# Designing a minibinder against a YraN family protein

The target was a YraN family protein from a Pseudobdellovibrionaceae bacterium, and the sequence used may represent one domain of it.

Target sequence: MHWTHEKGLVAEDKVRRHLEGQGYHLVRSRFKTPFAEIDLLMRSGNESLLVEVKSLSAKGFPETRLGRRQKQRLRHAQEWLAQKTESDVSLVLAMVEESGQILLFNLSEDDLK

The site of interest lay along the strands near the target's carboxyl terminus and took in neighboring loops and helices. The binder was a 63-residue miniprotein with two helices and a strand.

Starting binder sequence: MTKSEAREALEGLFVVFVMTLRELKAEGSKESKEEEKELKKAFNKILKEMGKEYGLTAIKVNV

A model of the two together, with the target as the first chain:
Amino acid sequence: MHWTHEKGLVAEDKVRRHLEGQGYHLVRSRFKTPFAEIDLLMRSGNESLLVEVKSLSAKGFPETRLGRRQKQRLRHAQEWLAQKTESDVSLVLAMVEESGQILLFNLSEDDLK
Amino acid sequence: MTKSEAREALEGLFVVFVMTLRELKAEGSKESKEEEKELKKAFNKILKEMGKEYGLTAIKVNV
């Protein structure tokens, strides 16, 4: 059993439930694209969210910044899905801590450079 | 400061906020519980102001 894997699944569930409260529904967990595997694909109408989840544990902080390569892969995945589905696709970075505090960002093209 | 730099600064501040909140919860005194409330207010105010100032328009928090 992987400690960080279990913590990641709990964090993803919290983000999923938060977004469901905002009117989105889960389309897929661990959504594979040619460029990256995305933690959550959520949808509401013609809007899709590609969500990356970063958990903050009680014992220490995981890496919370996106590396340059990860930024590039996420940008390509966003562009690919938008073209494939002809829909609005947003990249969302979610930071989650154990007590349920969540910080969400929509990542713009500037954020991914 | 660029939009991307503002986002990274808020990410860093969130980390510090969470660490401080954990320390205050571990103390558990009446004084530290009041400090928790004030810390949450301060962080939410910073999120709102920096989000507006730097165009971080999709900041969604329940902090």

All structures were modelled, and each gain, loss or retention of binding was assessed by computation rather than experiment. Every design was made from, and compared with, the best so far, termed the incumbent. The first incumbent was the starting binder, which could not be placed reliably on the target.

## The binder's helices and strand

The first design carried V18R in helix 1 and was predicted to bind more weakly. A small hydrophobic side chain had become long and charged, but neither version had a dependable placement, so contacts could not explain the difference.

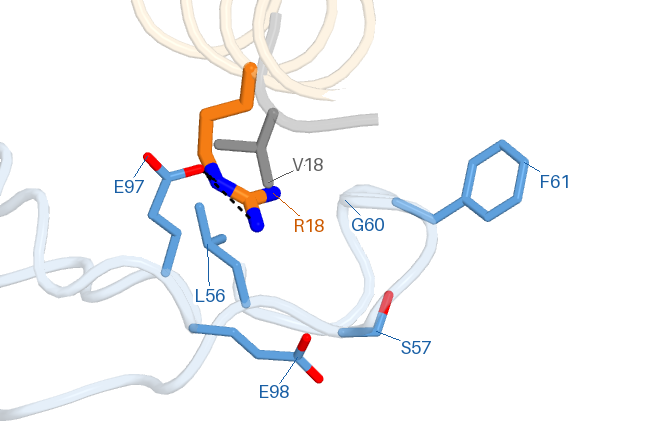
The V18R substitution near target L56, F61, E97 and E98, with the old side chain in gray, the new one in orange and target residues in blue. Only one of the repeated predictions is pictured each time, with dashes for its possible hydrogen bonds; the description keeps to bonds found in a majority of the models.

With L10Q and M19L, both in helix 1, predicted affinity decreased. The binding mode remained uncertain, and the effects of the two substitutions could not be separated.

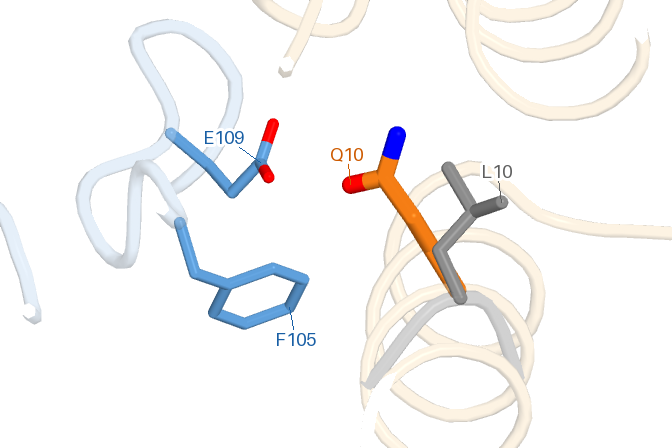
L10Q near target F105 and E109, with the old binder superposed on the new pose.

In helix 2, L47F was computed to be unfavorable. The larger, aromatic side chain left the binder's position unresolved, with no trustworthy contacts to interpret.

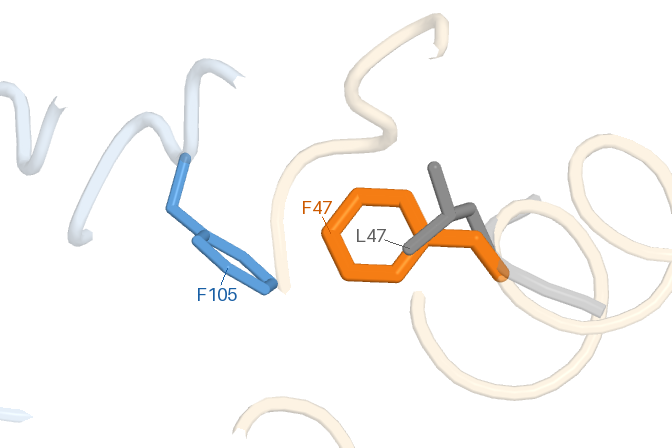
L47F near target F105, with the old binder superposed on the new pose.

A design with L47K was also predicted to bind more weakly. A positive charge thus did no more than a ring to settle the binder on the target, and the cause was again unclear.

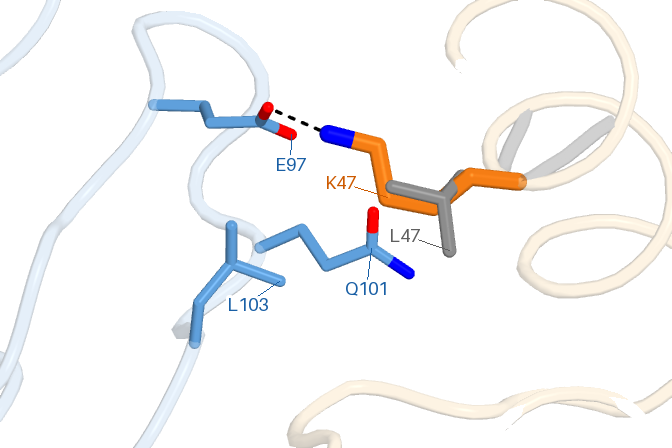
L47K near target E97, Q101 and L103, with the old binder superposed on the new pose.

Combining R7N, V15T and R22E in helix 1 with A58R in the strand decreased predicted affinity. No reliable complex emerged, and no single substitution could be blamed. The starting binder remained the incumbent.

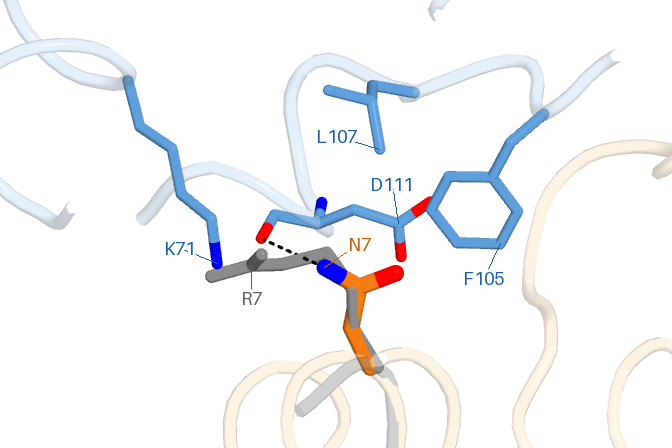
R7N near target K71, F105, L107 and D111, with the old binder superposed on the new pose.

The design pairing R22N in helix 1 with K60Y in the strand was predicted to bind far more tightly. The binder now adopted a defined position, in which N22 hydrogen-bonded to target S99, while Y60 both hydrogen-bonded to and lay against target Q101. Replacing long cationic side chains with neutral hydrogen-bonding ones may have suited this polar patch, although neither substitution was tested alone. Both were carried forward.

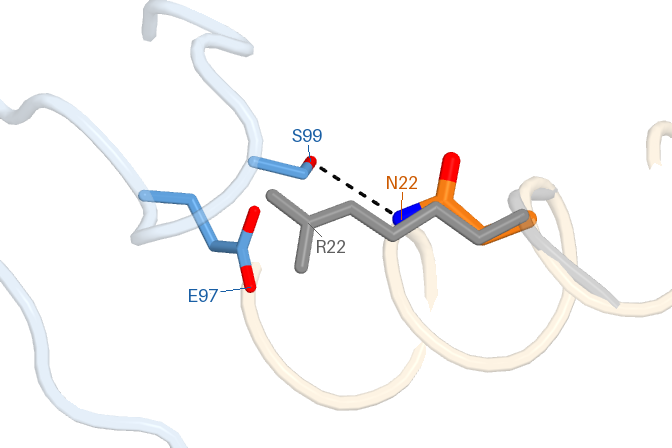
R22N near target E97 and S99, with the old binder superposed on the new pose.

## The amino terminus and the flanking positions

At the beginning of helix 1, S4D increased predicted affinity. The serine had only grazed target K71, whereas the aspartate formed a salt bridge with it. Binder R7 also ceased to sit close to that like-charged lysine. Improved charge complementarity probably outweighed the loss of a hydrogen bond from binder K3 to target S108, and this design became the incumbent.

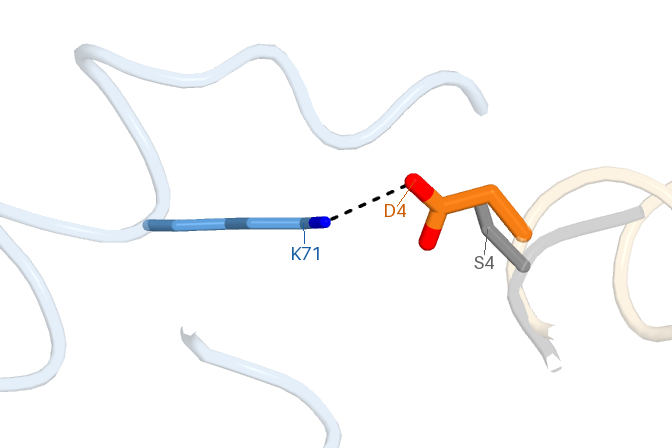
S4D beside target K71.

At the same position, D4F was computed to be strongly unfavorable. The phenylalanine gave up the salt bridge to target K71 and found no lasting contact in its place. Binder K3 regained its hydrogen bond to target S108 but lost its salt bridge to D110. This region therefore appeared to reward charge pairing over hydrophobic bulk, and D4 was retained.

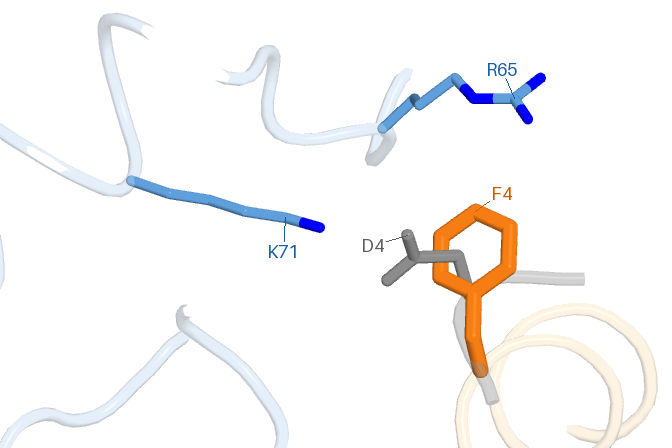
D4F near target R65 and K71.

When L47Q in helix 2 was joined by I59M in the strand, predicted affinity fell sharply. In the incumbent, L47 had rested on target L103, and I59 had shared a backbone hydrogen bond with target L104. The variant could no longer be positioned with confidence. Glutamine may have been too polar for that hydrophobic contact, or methionine may have supported the strand less well than a β-branched residue.

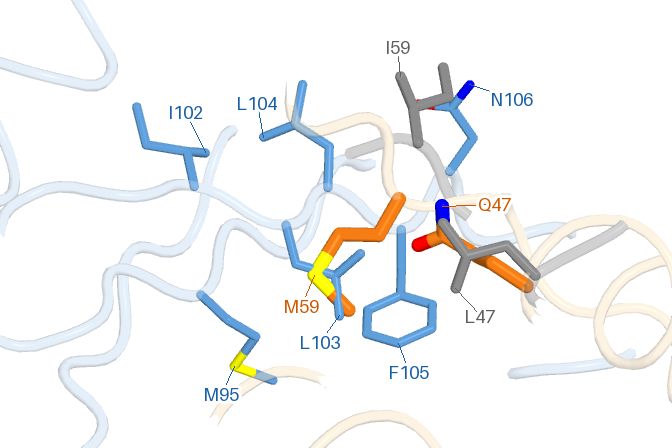
I59M and L47Q near target residues I102 to N106, with the variant superposed on the earlier design's pose.

The design bearing K3M, D4H and F14Y in helix 1 and F43W in helix 2 was predicted to bind much more weakly. It removed the charges that had paired binder K3 with target D110 and D111, and binder D4 with target K71. It also added a hydroxyl to F14, which had nestled among target L56, E97, Q101, I102 and L103, and enlarged F43, which had only brushed L103. Any of these changes might have contributed to the accompanying loss of a defined binding mode.

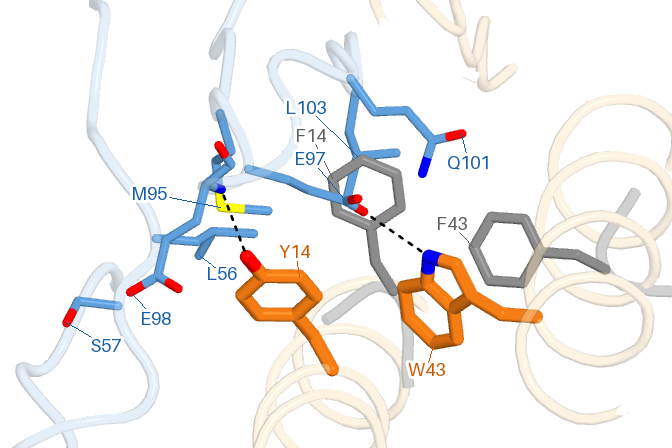
F14Y and F43W near target L56, M95, E97, Q101 and L103.

Predicted affinity decreased with R7Q and K25M, both in helix 1. Q7 still lay against target F105 but lacked the arginine's salt bridge to D111, and M25 lost the lysine's marginal contact with target Q101. Binder K3 also gave up its salt bridge to target D110 and its packing against D111. A new contact between binder L56 and target F105 apparently did not offset this weakening of the charged network.

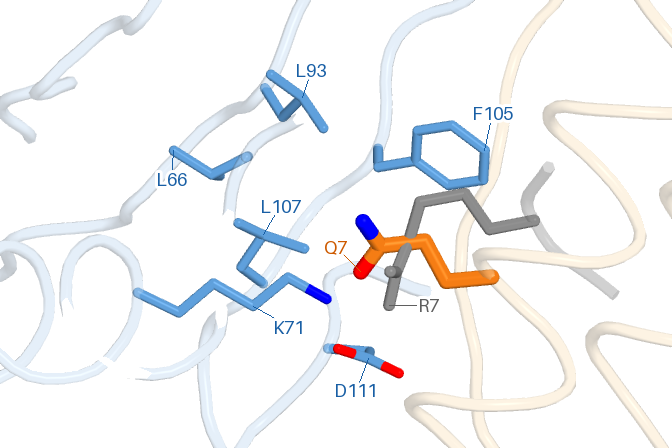
R7Q near target K71, F105, L107 and D111.

Together, K3L and R7K were computed to be highly unfavorable, and the S4D design remained the incumbent. The binder's placement became uncertain. Leucine could not reproduce the salt bridges from K3 to target D110 and D111, and lysine, though still positive, may have been a poor replacement for an arginine that engaged both target F105 and D111. Their individual effects were not resolved.

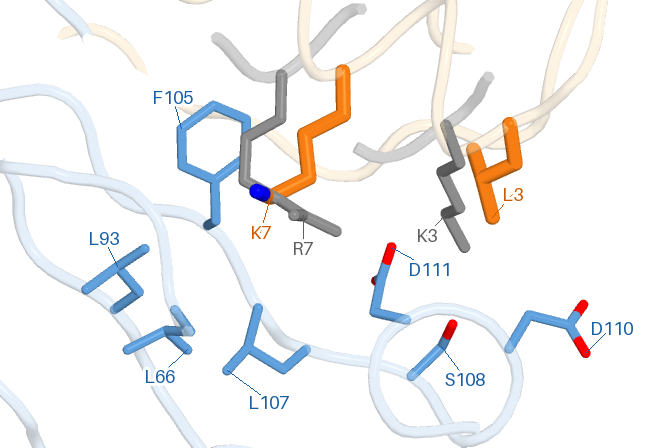
R7K and K3L near target F105, S108, D110 and D111.

## The strand edge and the central face of helix 1

In the binder's strand, T57D gave a design predicted to bind more tightly. The threonine had packed against target N106 and shared a backbone hydrogen bond with it. Aspartate preserved both interactions and added a side-chain hydrogen bond, plausibly because a carboxylate readily accepts one from an asparagine amide. The substitution was carried forward.

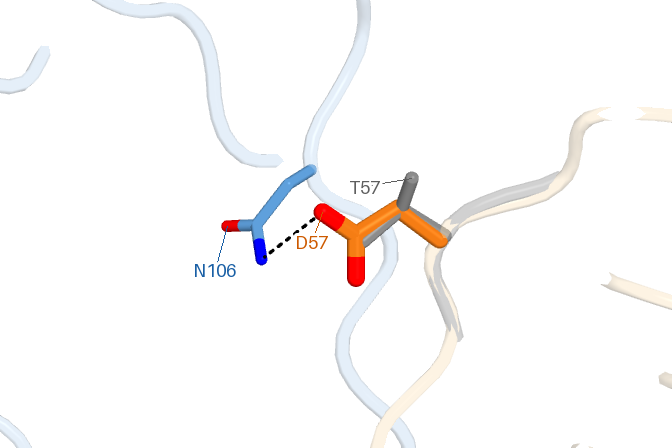
T57D beside target N106.

The next design combined E11I and M19A in helix 1, L47I in helix 2 and I59T in the strand, and its predicted affinity increased. E11 had lain against target M95 and F105, and I11 extended this packing to target L56 and T64. Removing a charge from such a hydrophobic environment was a plausible source of the gain, although no design isolated it.

Meanwhile, A19 lost a faint contact with target A58, I47 only skimmed target L103, and T59 preserved the backbone hydrogen bond to target L104. Binder K3 and E8 gained hydrogen bonds to target S108 and T64, respectively. All four substitutions passed into the new incumbent.

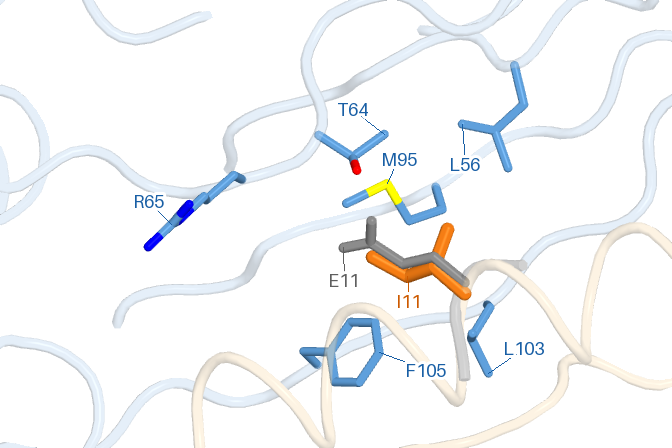
E11I among target L56, T64, M95, L103 and F105.

Within helix 1, L10H was computed to be unfavorable. Histidine packed against target F105 as leucine had, so the contacts alone did not account for the decrease. The more polar imidazole may simply have been a poorer partner for the phenyl ring.

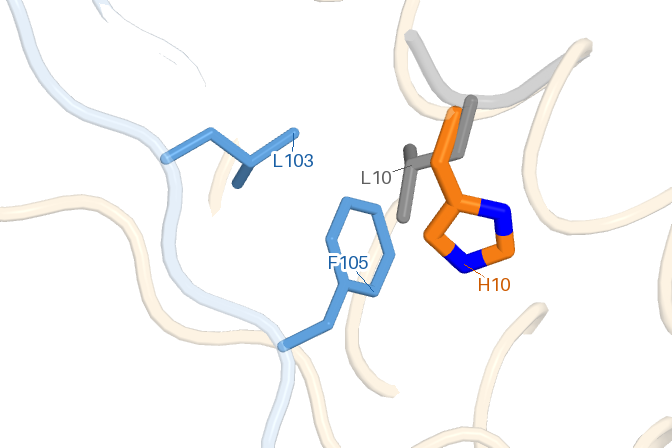
L10H near target L103 and F105.

Predicted affinity dropped steeply with L10W. The tryptophan lost the contact with target F105 and made only a glancing one with L103. Taken with the histidine result, this suggested that the position needed a hydrophobic side chain of moderate size, and L10 was kept.

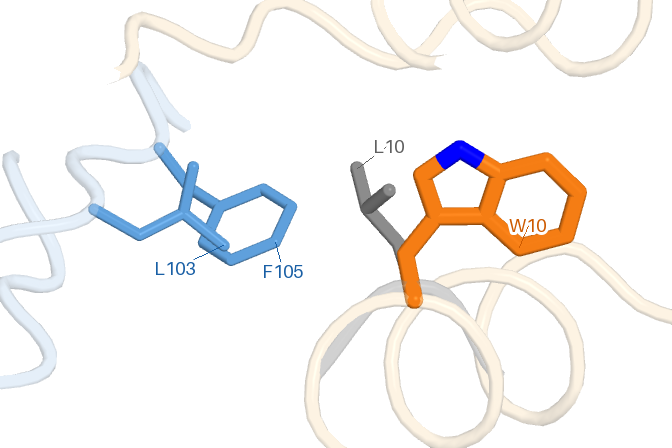
L10W near target L103 and F105.

A design with F14V in helix 1 and D57K in the strand was predicted to bind far more weakly. Valine reached only target L103, abandoning the ring's contacts with L56, E97, Q101 and I102. K57 kept the packing and backbone bond with target N106 but lost the side-chain hydrogen bond. Binder N22 parted from target S99, and binder E8 exchanged its contacts with target T64 for a salt bridge to R65. Lost packing at position 14 was a likely contributor, but could not be separated from the charge reversal at 57.

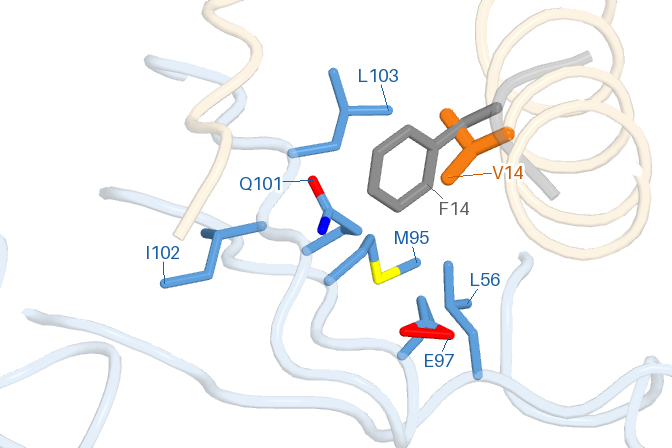
F14V among target L56, M95, E97, Q101, I102 and L103.

Farther along helix 1, L21F left predicted affinity essentially unchanged. Both side chains made only slight contact with target Q101, consistent with a peripheral position. A new hydrogen bond between the backbone of binder V63 and target Q101 brought no clear advantage, and the incumbent stood.

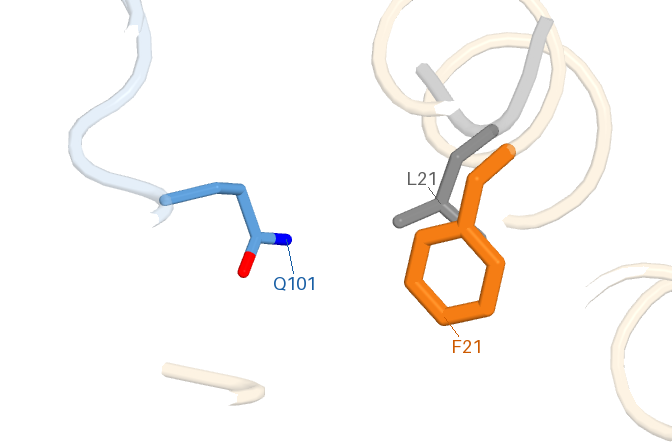
L21F near target Q101.

The combination of V18L in helix 1 and A58L in the strand was computed to be unfavorable. Each leucine retained its predecessor's partners: target E97 and Q101 for position 18, and target F105 for position 58. Elsewhere, binder V63 gained contacts with target G100 and Q101, but binder L10, N22 and F43 lost theirs with target F105, S99 and L103, respectively. One or both larger side chains may have pushed the surrounding interface out of register.

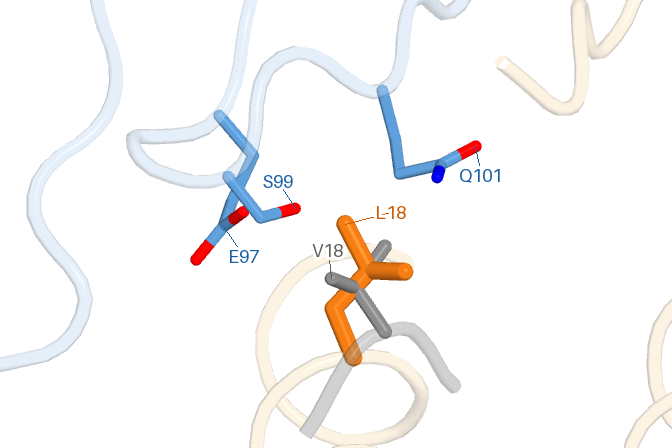
V18L near target E97, S99 and Q101.

## The complete interface

The best design overall carried S4D, E11I, M19A, R22N, L47I, T57D, I59T and K60Y. It was predicted to bind far more tightly than the starting binder, through a confidently modelled interface.

Final binder sequence: MTKDEAREALIGLFVVFVATLNELKAEGSKESKEEEKELKKAFNKIIKEMGKEYGLDATYVNV

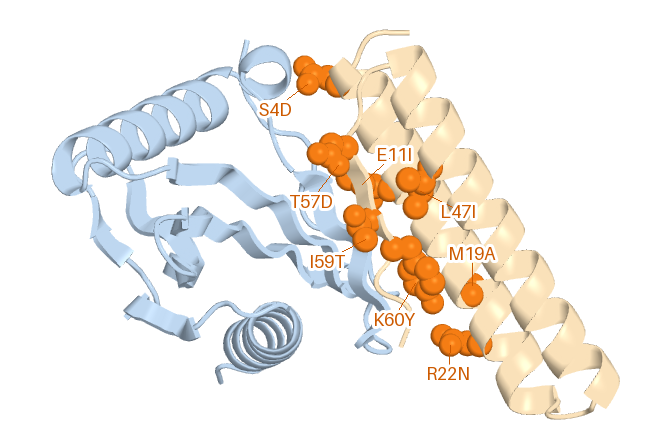
The final complex, with the target in pale blue, the binder in pale orange and side chains that differ from the start as orange spheres.

The predictions favored a hydrophobic face on binder helix 1, with leucine at 10 against target F105, isoleucine at 11 against target L56, T64, M95 and F105, and phenylalanine at 14 spanning target L56 to L103. Binder V15 covered target F61, and binder F43 met target L103. Alongside, the backbone of binder residues 57, 59 and 61 paired with target N106, L104 and I102.

Polar interactions bordered this core. At one end, the models favored an acidic residue at binder position 4 for target K71, with lysine at 3 and arginine at 7 for the target's acidic D110 and D111. Nearby, binder D57 and E8 hydrogen-bonded to target N106 and T64. At the other end, neutral hydrogen-bonding residues, binder N22 and Y60, were favored together for target S99 and Q101.

The computed outcomes argued against histidine or tryptophan at binder position 10 and against phenylalanine at 4. Less conclusively, because these changes came in combination, they also disfavored removing the positive charges at 3 and 7, shrinking F14, reversing the charge at 57 and enlarging V18 and A58.